Engineer: The target is a CoA-binding domain-containing protein from Pseudomonadota.

Target sequence: MPLTNDKDIADVLRSVKTIALLGASHKPQRPSYQVMAFLLEHGYTVIPVNPALAGTQLQGQLVYASLEAIPQSIDMVDVFRNASFLPAIVEKTLQKAIGIIWTQLDVVDEAAGTHAENNGVKIIMDRCPAIEWPRLRQLGLL

Starting minibinder: VSDDDDNPDANNPETVRGMRWEVAMAYMARERALERGDEPLAEAYDAYERALERELEALRRRLAQ

The two are predicted to dock like this:
């Protein structure tokens, strides 16, 4: 069952430092571009993933071809890919021993989420960090 | 072929997905206004965000018909 409690979501945002962002885009009109900028502005390390952009810089960050190619420890995977990719993303998250998956608005696969949780991965689904961060700060939880 | 952000409706205000993104945009704009100390602008974006949420609820009801 995805995390829906405000304190749990705030705990995730307070505890994570390094975020792998899947579905990164160089197009400013795309949600992943704007959310990447927001996360960087709020002190997170964001590692963009996009095989077509791999080896280039996106908002000052080196782009990687895949989650597996990232040499740093990763605290959370932030997913902007079509929900059909969630089962594979969960498997790779487990293989990398990453503890948290956050999926963007309308990126929903309940079965994939259940699988992640059954294997000890916290999941936040169908939420935007750019909404949750200021909302939770206003509530005094960040 | 790109593994870009795959959400085709994110910029279409006539869809649920597009309106949800507009709410996110309003939150980001409010946060930036607060960081600059522009409280009147931040209050305006807060009011805009609430109006967008009402429009989103209305859209969901129309689409469920």

Analyst: All structures and binding effects here are predicted, not measured.

Engineer: Tighter or looser binding after changing binder glutamate 31 to glutamine?

Analyst: Neither, really, in the prediction. This helix position trades a hydrogen bond to target His42 for packing against target Pro134, apparently an even exchange. The starting design remains the current lead.

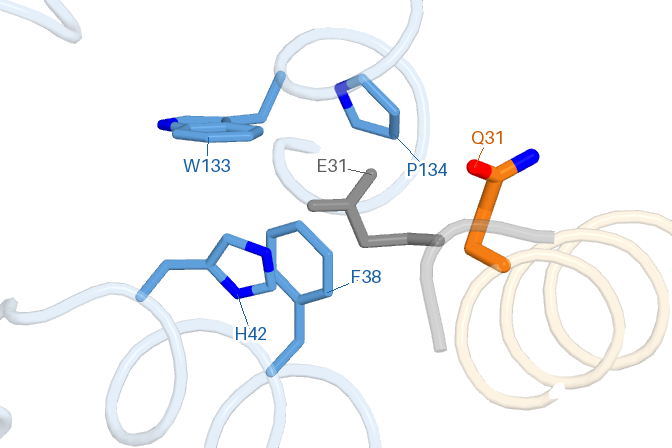
Glutamate 31 to glutamine near target His42 and Pro134, with the old side chain gray, the new one orange and target residues blue. Dashes in these pictures mark polar contacts in a single prediction; the text counts only contacts that most of the models share.

Engineer: What happens when the binder carries alanine 24 to tyrosine?

Analyst: Predicted binding stays level, and the change is not kept. Alanine sits against target Ile131, while tyrosine finds no lasting partner and the binder docks differently, perhaps to accommodate the ring.

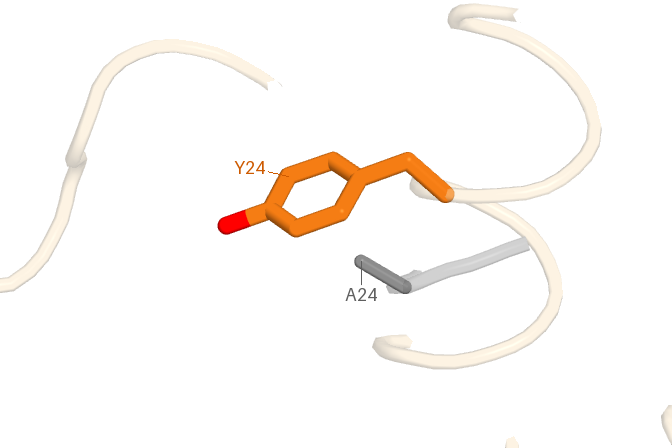
Alanine 24 to tyrosine, with the old binder overlaid on the new placement.

Engineer: Explain what aspartate 5 to alanine, tryptophan 21 to valine and glutamate 35 to leucine do together.

Analyst: They severely impair predicted binding, leaving no reliable placement. Binder Asp5, in the N-terminal loop, had a salt bridge to target Arg30, and helical Trp21 covered target Pro31, Gln34 and Val35. Binder Glu35 only grazed target His42. Losing both charge and aromatic bulk plausibly hurts, but the effects are inseparable.

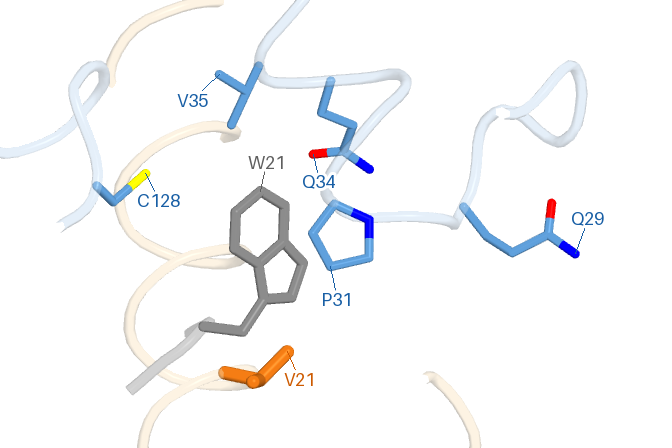
Tryptophan 21 to valine near target Pro31, Gln34 and Val35.

Engineer: Can I order aspartate 5 to valine, asparagine 11 to glutamine and tryptophan 21 to leucine without losing binding?

Analyst: No, predicted binding drops sharply, with no dependable docking. Valine cannot pair with target Arg30, leucine lacks tryptophan's broad face, and glutamine may misplace the hydrogen bond to target Gln29's backbone. Any could contribute.

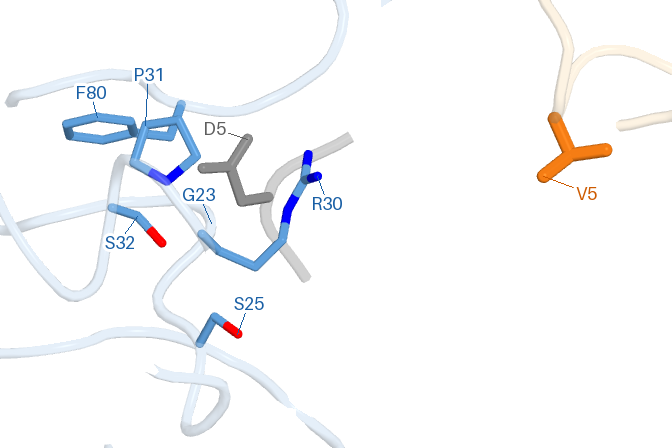
Aspartate 5 to valine, overlaid on the earlier placement near target Arg30 and Ser32.

Engineer: How do aspartate 6 to threonine, proline 8 to leucine and glutamate 35 to glutamine look?

Analyst: Poor; modelled binding deteriorates and the placement is uncertain. Binder Asp6 paired with target Arg81 and hydrogen-bonded to target Asn82's backbone, whereas the other two made glancing contact. Lost charge or a floppier loop could be responsible.

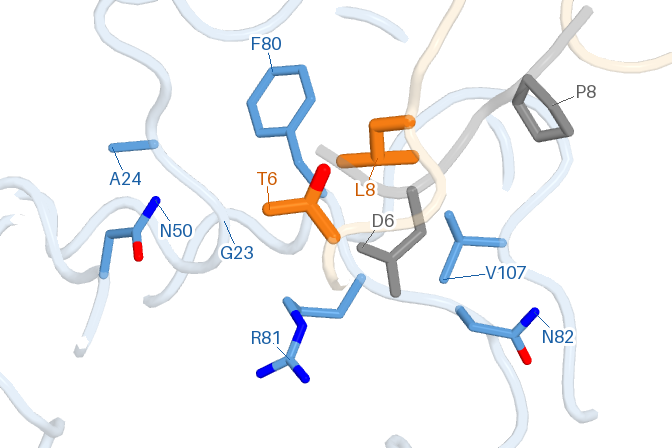
Aspartate 6 to threonine and proline 8 to leucine near target Arg81 and Asn82.

Engineer: Tighter or looser after aspartate 5 to glutamate?

Analyst: Neither, as computed, so the current lead stands. The longer acid gives up contacts with target Gly23, Arg30, Ser32 and Phe80 but pairs with target Lys27. Having another basic partner nearby may compensate.

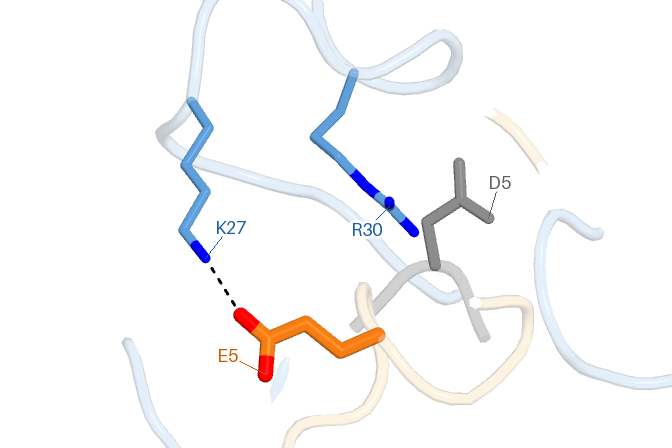
Aspartate 5 to glutamate near target Lys27 and Arg30, with the old binder overlaid.

Engineer: What happens with tyrosine 27 to glycine?

Analyst: Predicted binding deteriorates greatly, and no clear docking emerges. The ring lay against target Ile131, Pro134 and Arg135. Glycine removes that surface and may also loosen the binder's helix.

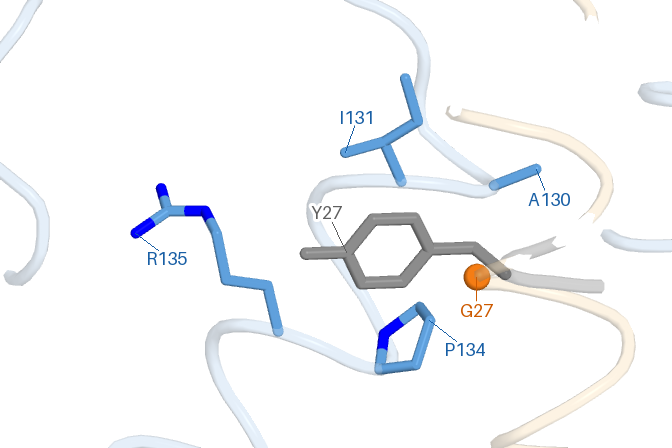
Tyrosine 27 to glycine, overlaid on the earlier placement near target Ile131, Pro134 and Arg135.

Engineer: Explain what arginine 20 to methionine does.

Analyst: It badly impairs modelled binding, leaving the placement unresolved. Arginine reached from the helix to rest on target Leu105 and form salt bridges with target Asp106 and Asp126. Methionine is long but neutral, so this acidic patch probably needs the charge.

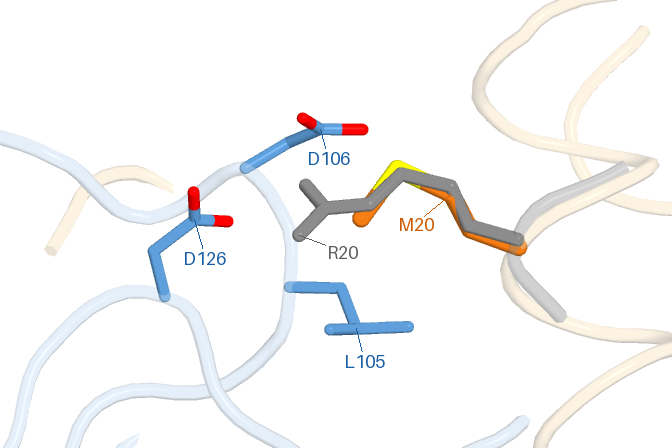
Arginine 20 to methionine, overlaid on the earlier placement near target Leu105, Asp106 and Asp126.

Engineer: Can I safely order arginine 30 to glutamate, glutamate 31 to arginine and arginine 32 to proline?

Analyst: No, binding is expected to drop, and docking is unreliable. The original residues made polar contacts with target Gln138, His42 and Glu41, respectively. The charge reversals could disrupt these, or proline could distort the helix.

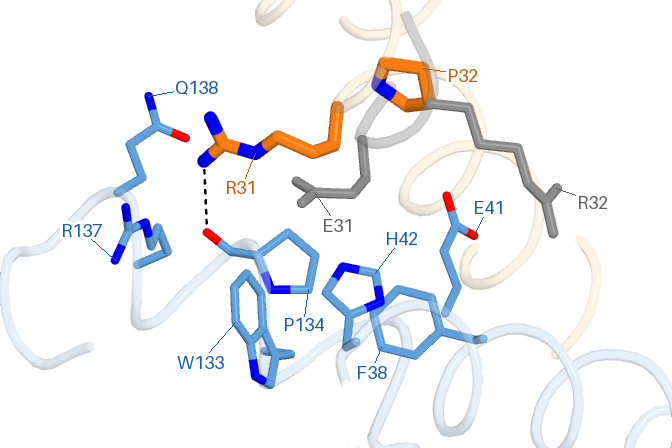
Glutamate 31 to arginine and arginine 32 to proline near target Glu41 and His42.

Engineer: How does arginine 32 to serine look?

Analyst: Unremarkable, with predicted binding unchanged. The salt bridge to target Glu41 disappears, so it seems dispensable. The starting design is still the current lead.

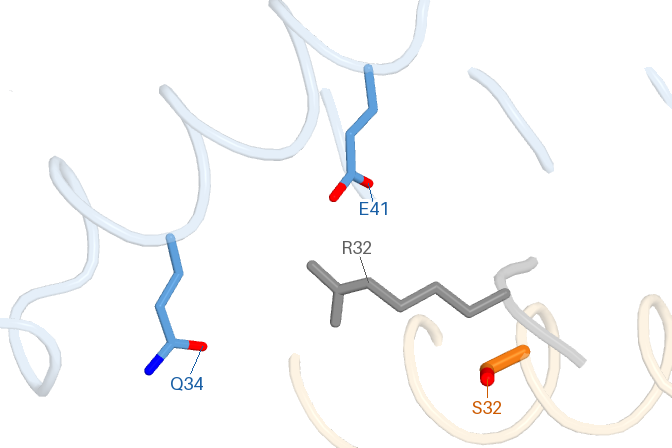
Arginine 32 to serine near target Gln34 and Glu41.

Engineer: Tighter or looser after alanine 10 to glutamate, arginine 17 to tyrosine and glutamate 31 to valine?

Analyst: Much tighter in the prediction, making this the current lead. In the loop, binder Glu10 still touches target Pro31 and adds a salt bridge to target Arg30. On the helix, Tyr17 rests against target Asp106 without the former salt bridge, and binder Val31 leaves target His42 for the nonpolar Pro134. Binder Asn7 also gains hydrogen bonds to target Arg81 and Asn82. Charge pairing and packing may both help, but no single change can take the credit.

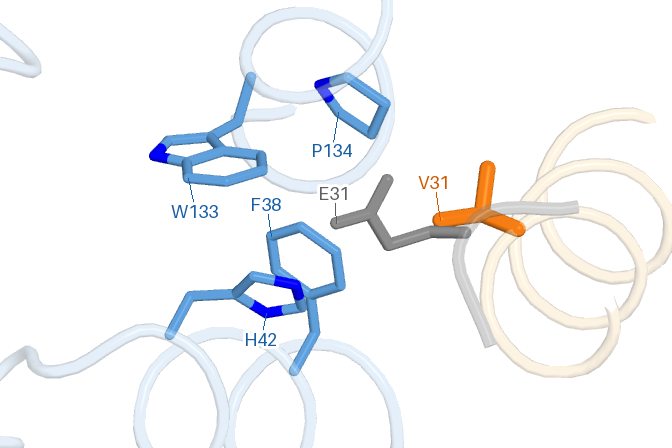
Glutamate 31 to valine near target His42 and Pro134.

Engineer: What happens when that lead carries aspartate 3 to serine, asparagine 7 to threonine and arginine 20 to valine?

Analyst: Computed binding deteriorates steeply, with no trustworthy placement. Binder Asp3 paired with target Arg81, and binder Asn7 hydrogen-bonded along target Phe80 to Asn82. Losing binder Arg20 might suffice, given the methionine variant, though the loop changes could add to it.

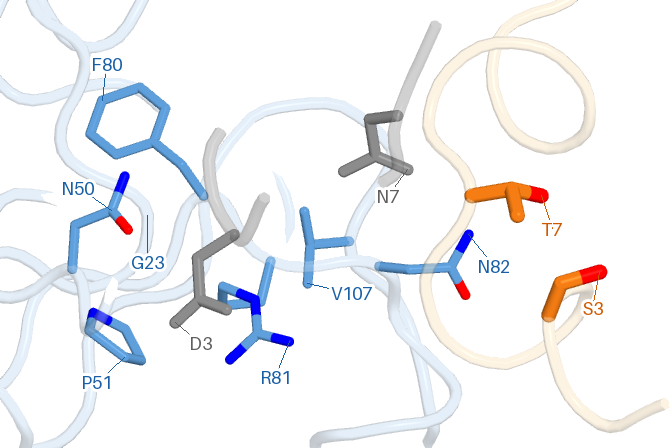
Asparagine 7 to threonine and aspartate 3 to serine, overlaid on the earlier placement near target Phe80, Arg81 and Asn82.

Engineer: Explain what asparagine 7 to aspartate, asparagine 11 to aspartate and alanine 51 to arginine do.

Analyst: They impair predicted binding. Binder Asp11 pairs with target Arg30, but position 7 loses its hydrogen bonds and binder Asp3 lets go of target Pro51 and Arg81. Position 51, on the binder's second helix, has no lasting contact either way. Extra negative charge apparently cannot replace the loop's specific fit.

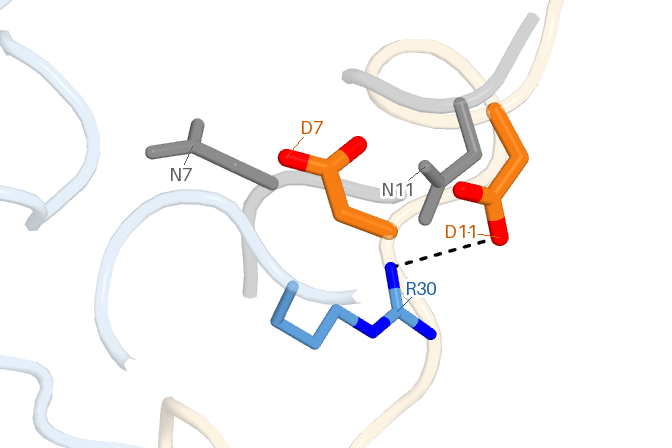
Asparagines 7 and 11 to aspartate near target Arg30, with the old binder overlaid.

Engineer: Can I order tyrosine 17 to histidine, methionine 28 to phenylalanine and valine 31 to glutamine without losing binding?

Analyst: No, modelled binding drops. The first two keep their partners, but binder Gln31 only brushes target Pro134. Binder Ala24 also comes off target Ile131, and binder Tyr27 loses hydrogen bonds to the target's backbone. Together, the changes may seat the helix less snugly.

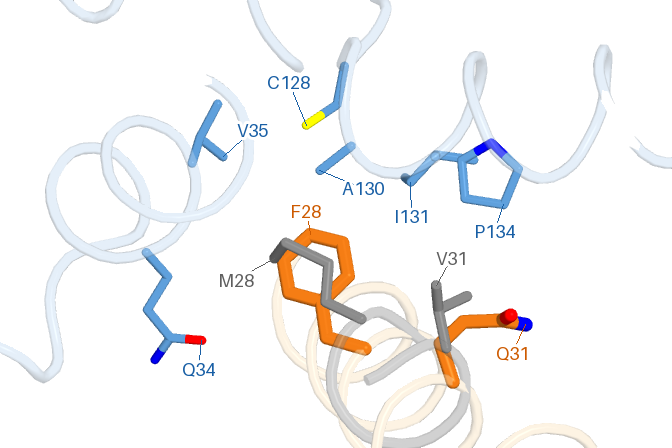
Methionine 28 to phenylalanine and valine 31 to glutamine near target Val35, Ala130 and Pro134.

Engineer: How does aspartate 5 to histidine look?

Analyst: Poor; predicted binding weakens. Salt bridges to target Lys27 and Arg30 go, the binder shifts, and histidine takes over target Pro51 and Arg81 from binder Asp3. Since glutamate was tolerated earlier, negative charge seems to matter here.

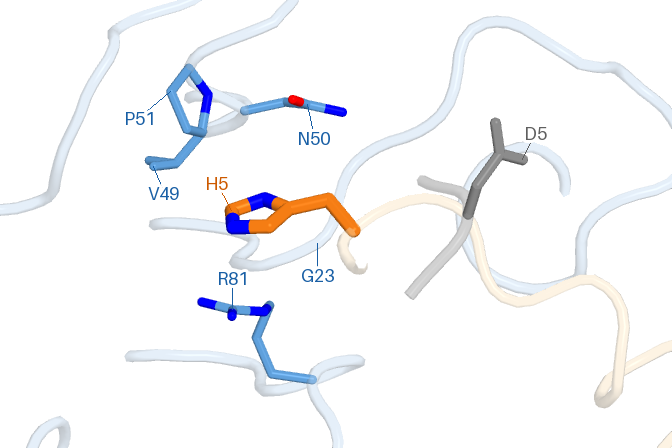
Aspartate 5 to histidine near target Pro51 and Arg81, with the old binder overlaid.

Engineer: Tighter or looser after glutamate 35 to alanine?

Analyst: Looser, as modelled. In the current lead, this helix glutamate touches and hydrogen-bonds to target His42. Alanine does neither, which may explain the decline.

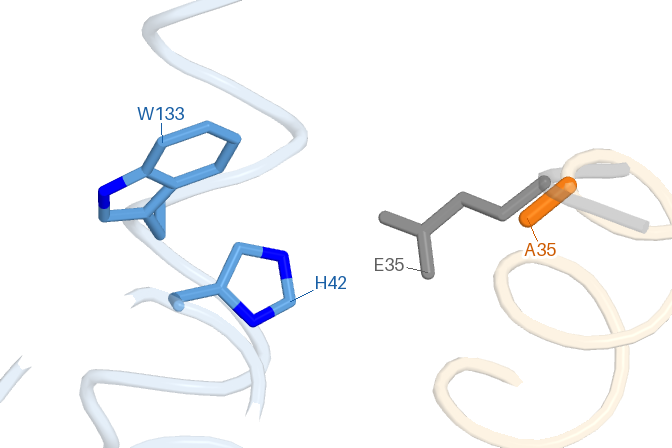
Glutamate 35 to alanine near target His42 and Trp133.

Engineer: What happens with methionine 25 to phenylalanine?

Analyst: Binding is expected to stay level, so methionine stays. Both side chains lie against target Pro31 and Gln34, suggesting either hydrophobic shape serves. Some loop contacts disappear without evident cost.

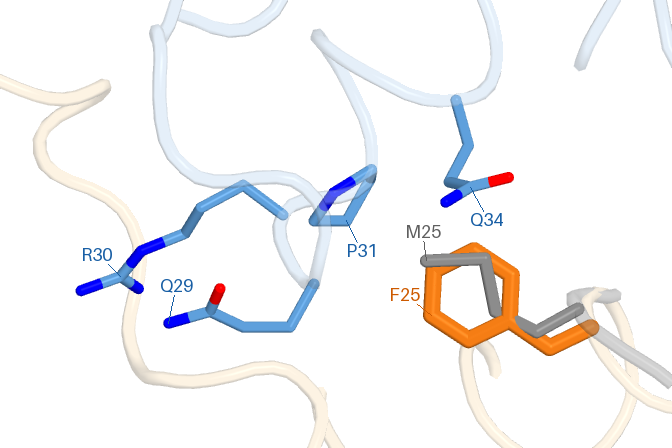
Methionine 25 to phenylalanine near target Pro31 and Gln34.

Engineer: Explain what tyrosine 17 to glutamine does.

Analyst: It enhances predicted binding and is kept. Glutamine still rests against target Asp106, adds a hydrogen bond to it through its own backbone, and bonds its side chain to target Leu105's backbone. A flexible amide may fit this polar edge better than a bulky ring.

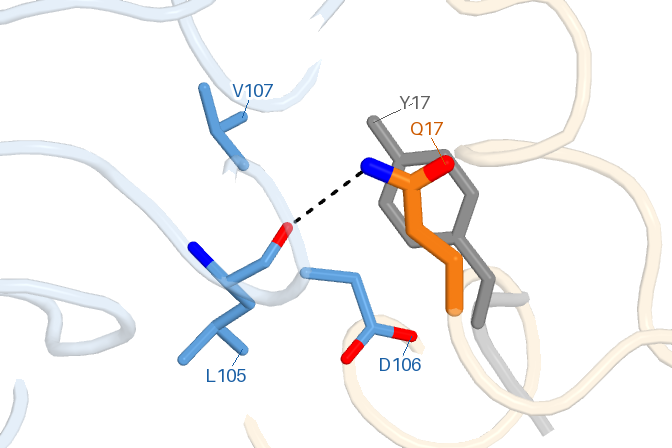
Tyrosine 17 to glutamine near target Leu105, Asp106 and Val107.

Engineer: Which design is best overall?

Analyst: This one, with far better predicted binding than the start. It carries alanine 10 to glutamate, arginine 17 to glutamine and glutamate 31 to valine.

Final sequence: VSDDDDNPDENNPETVQGMRWEVAMAYMARVRALERGDEPLAEAYDAYERALERELEALRRRLAQ

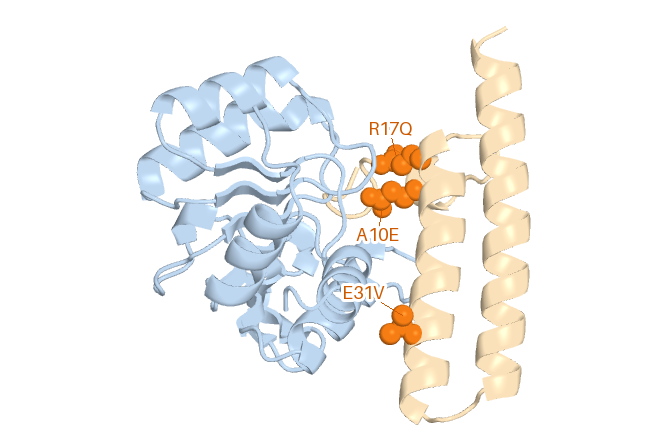
The final complex, with the target pale blue, the binder pale orange and side chains that differ from the start as orange spheres.

Engineer: What does this target want from a binder?

Analyst: The predictions favor an acidic binder loop, with aspartates at 3 through 6 and Glu10 facing target Lys27, Arg30 and Arg81, plus hydrogen-bonding asparagines at binder positions 7 and 11. Only position 5 was changed alone there, so the rest is less certain.

On the binder's helix, they favor Arg20 for target Asp106 and Asp126, Gln17 for target Leu105's backbone, and Tyr27 against target Ile131 and Pro134. Combined changes also support binder Trp21 over target Pro31 and Val35, and nonpolar binder Val31 against target Pro134. Binder Glu35 is preferred to alanine, although its contact with target His42 is not evident in the final complex.

Binder positions 25 and 32 show some latitude. The predictions argue against neutralizing binder positions 5 or 20, stripping the rings from 21 or 27, and, more tentatively, putting proline in the helix.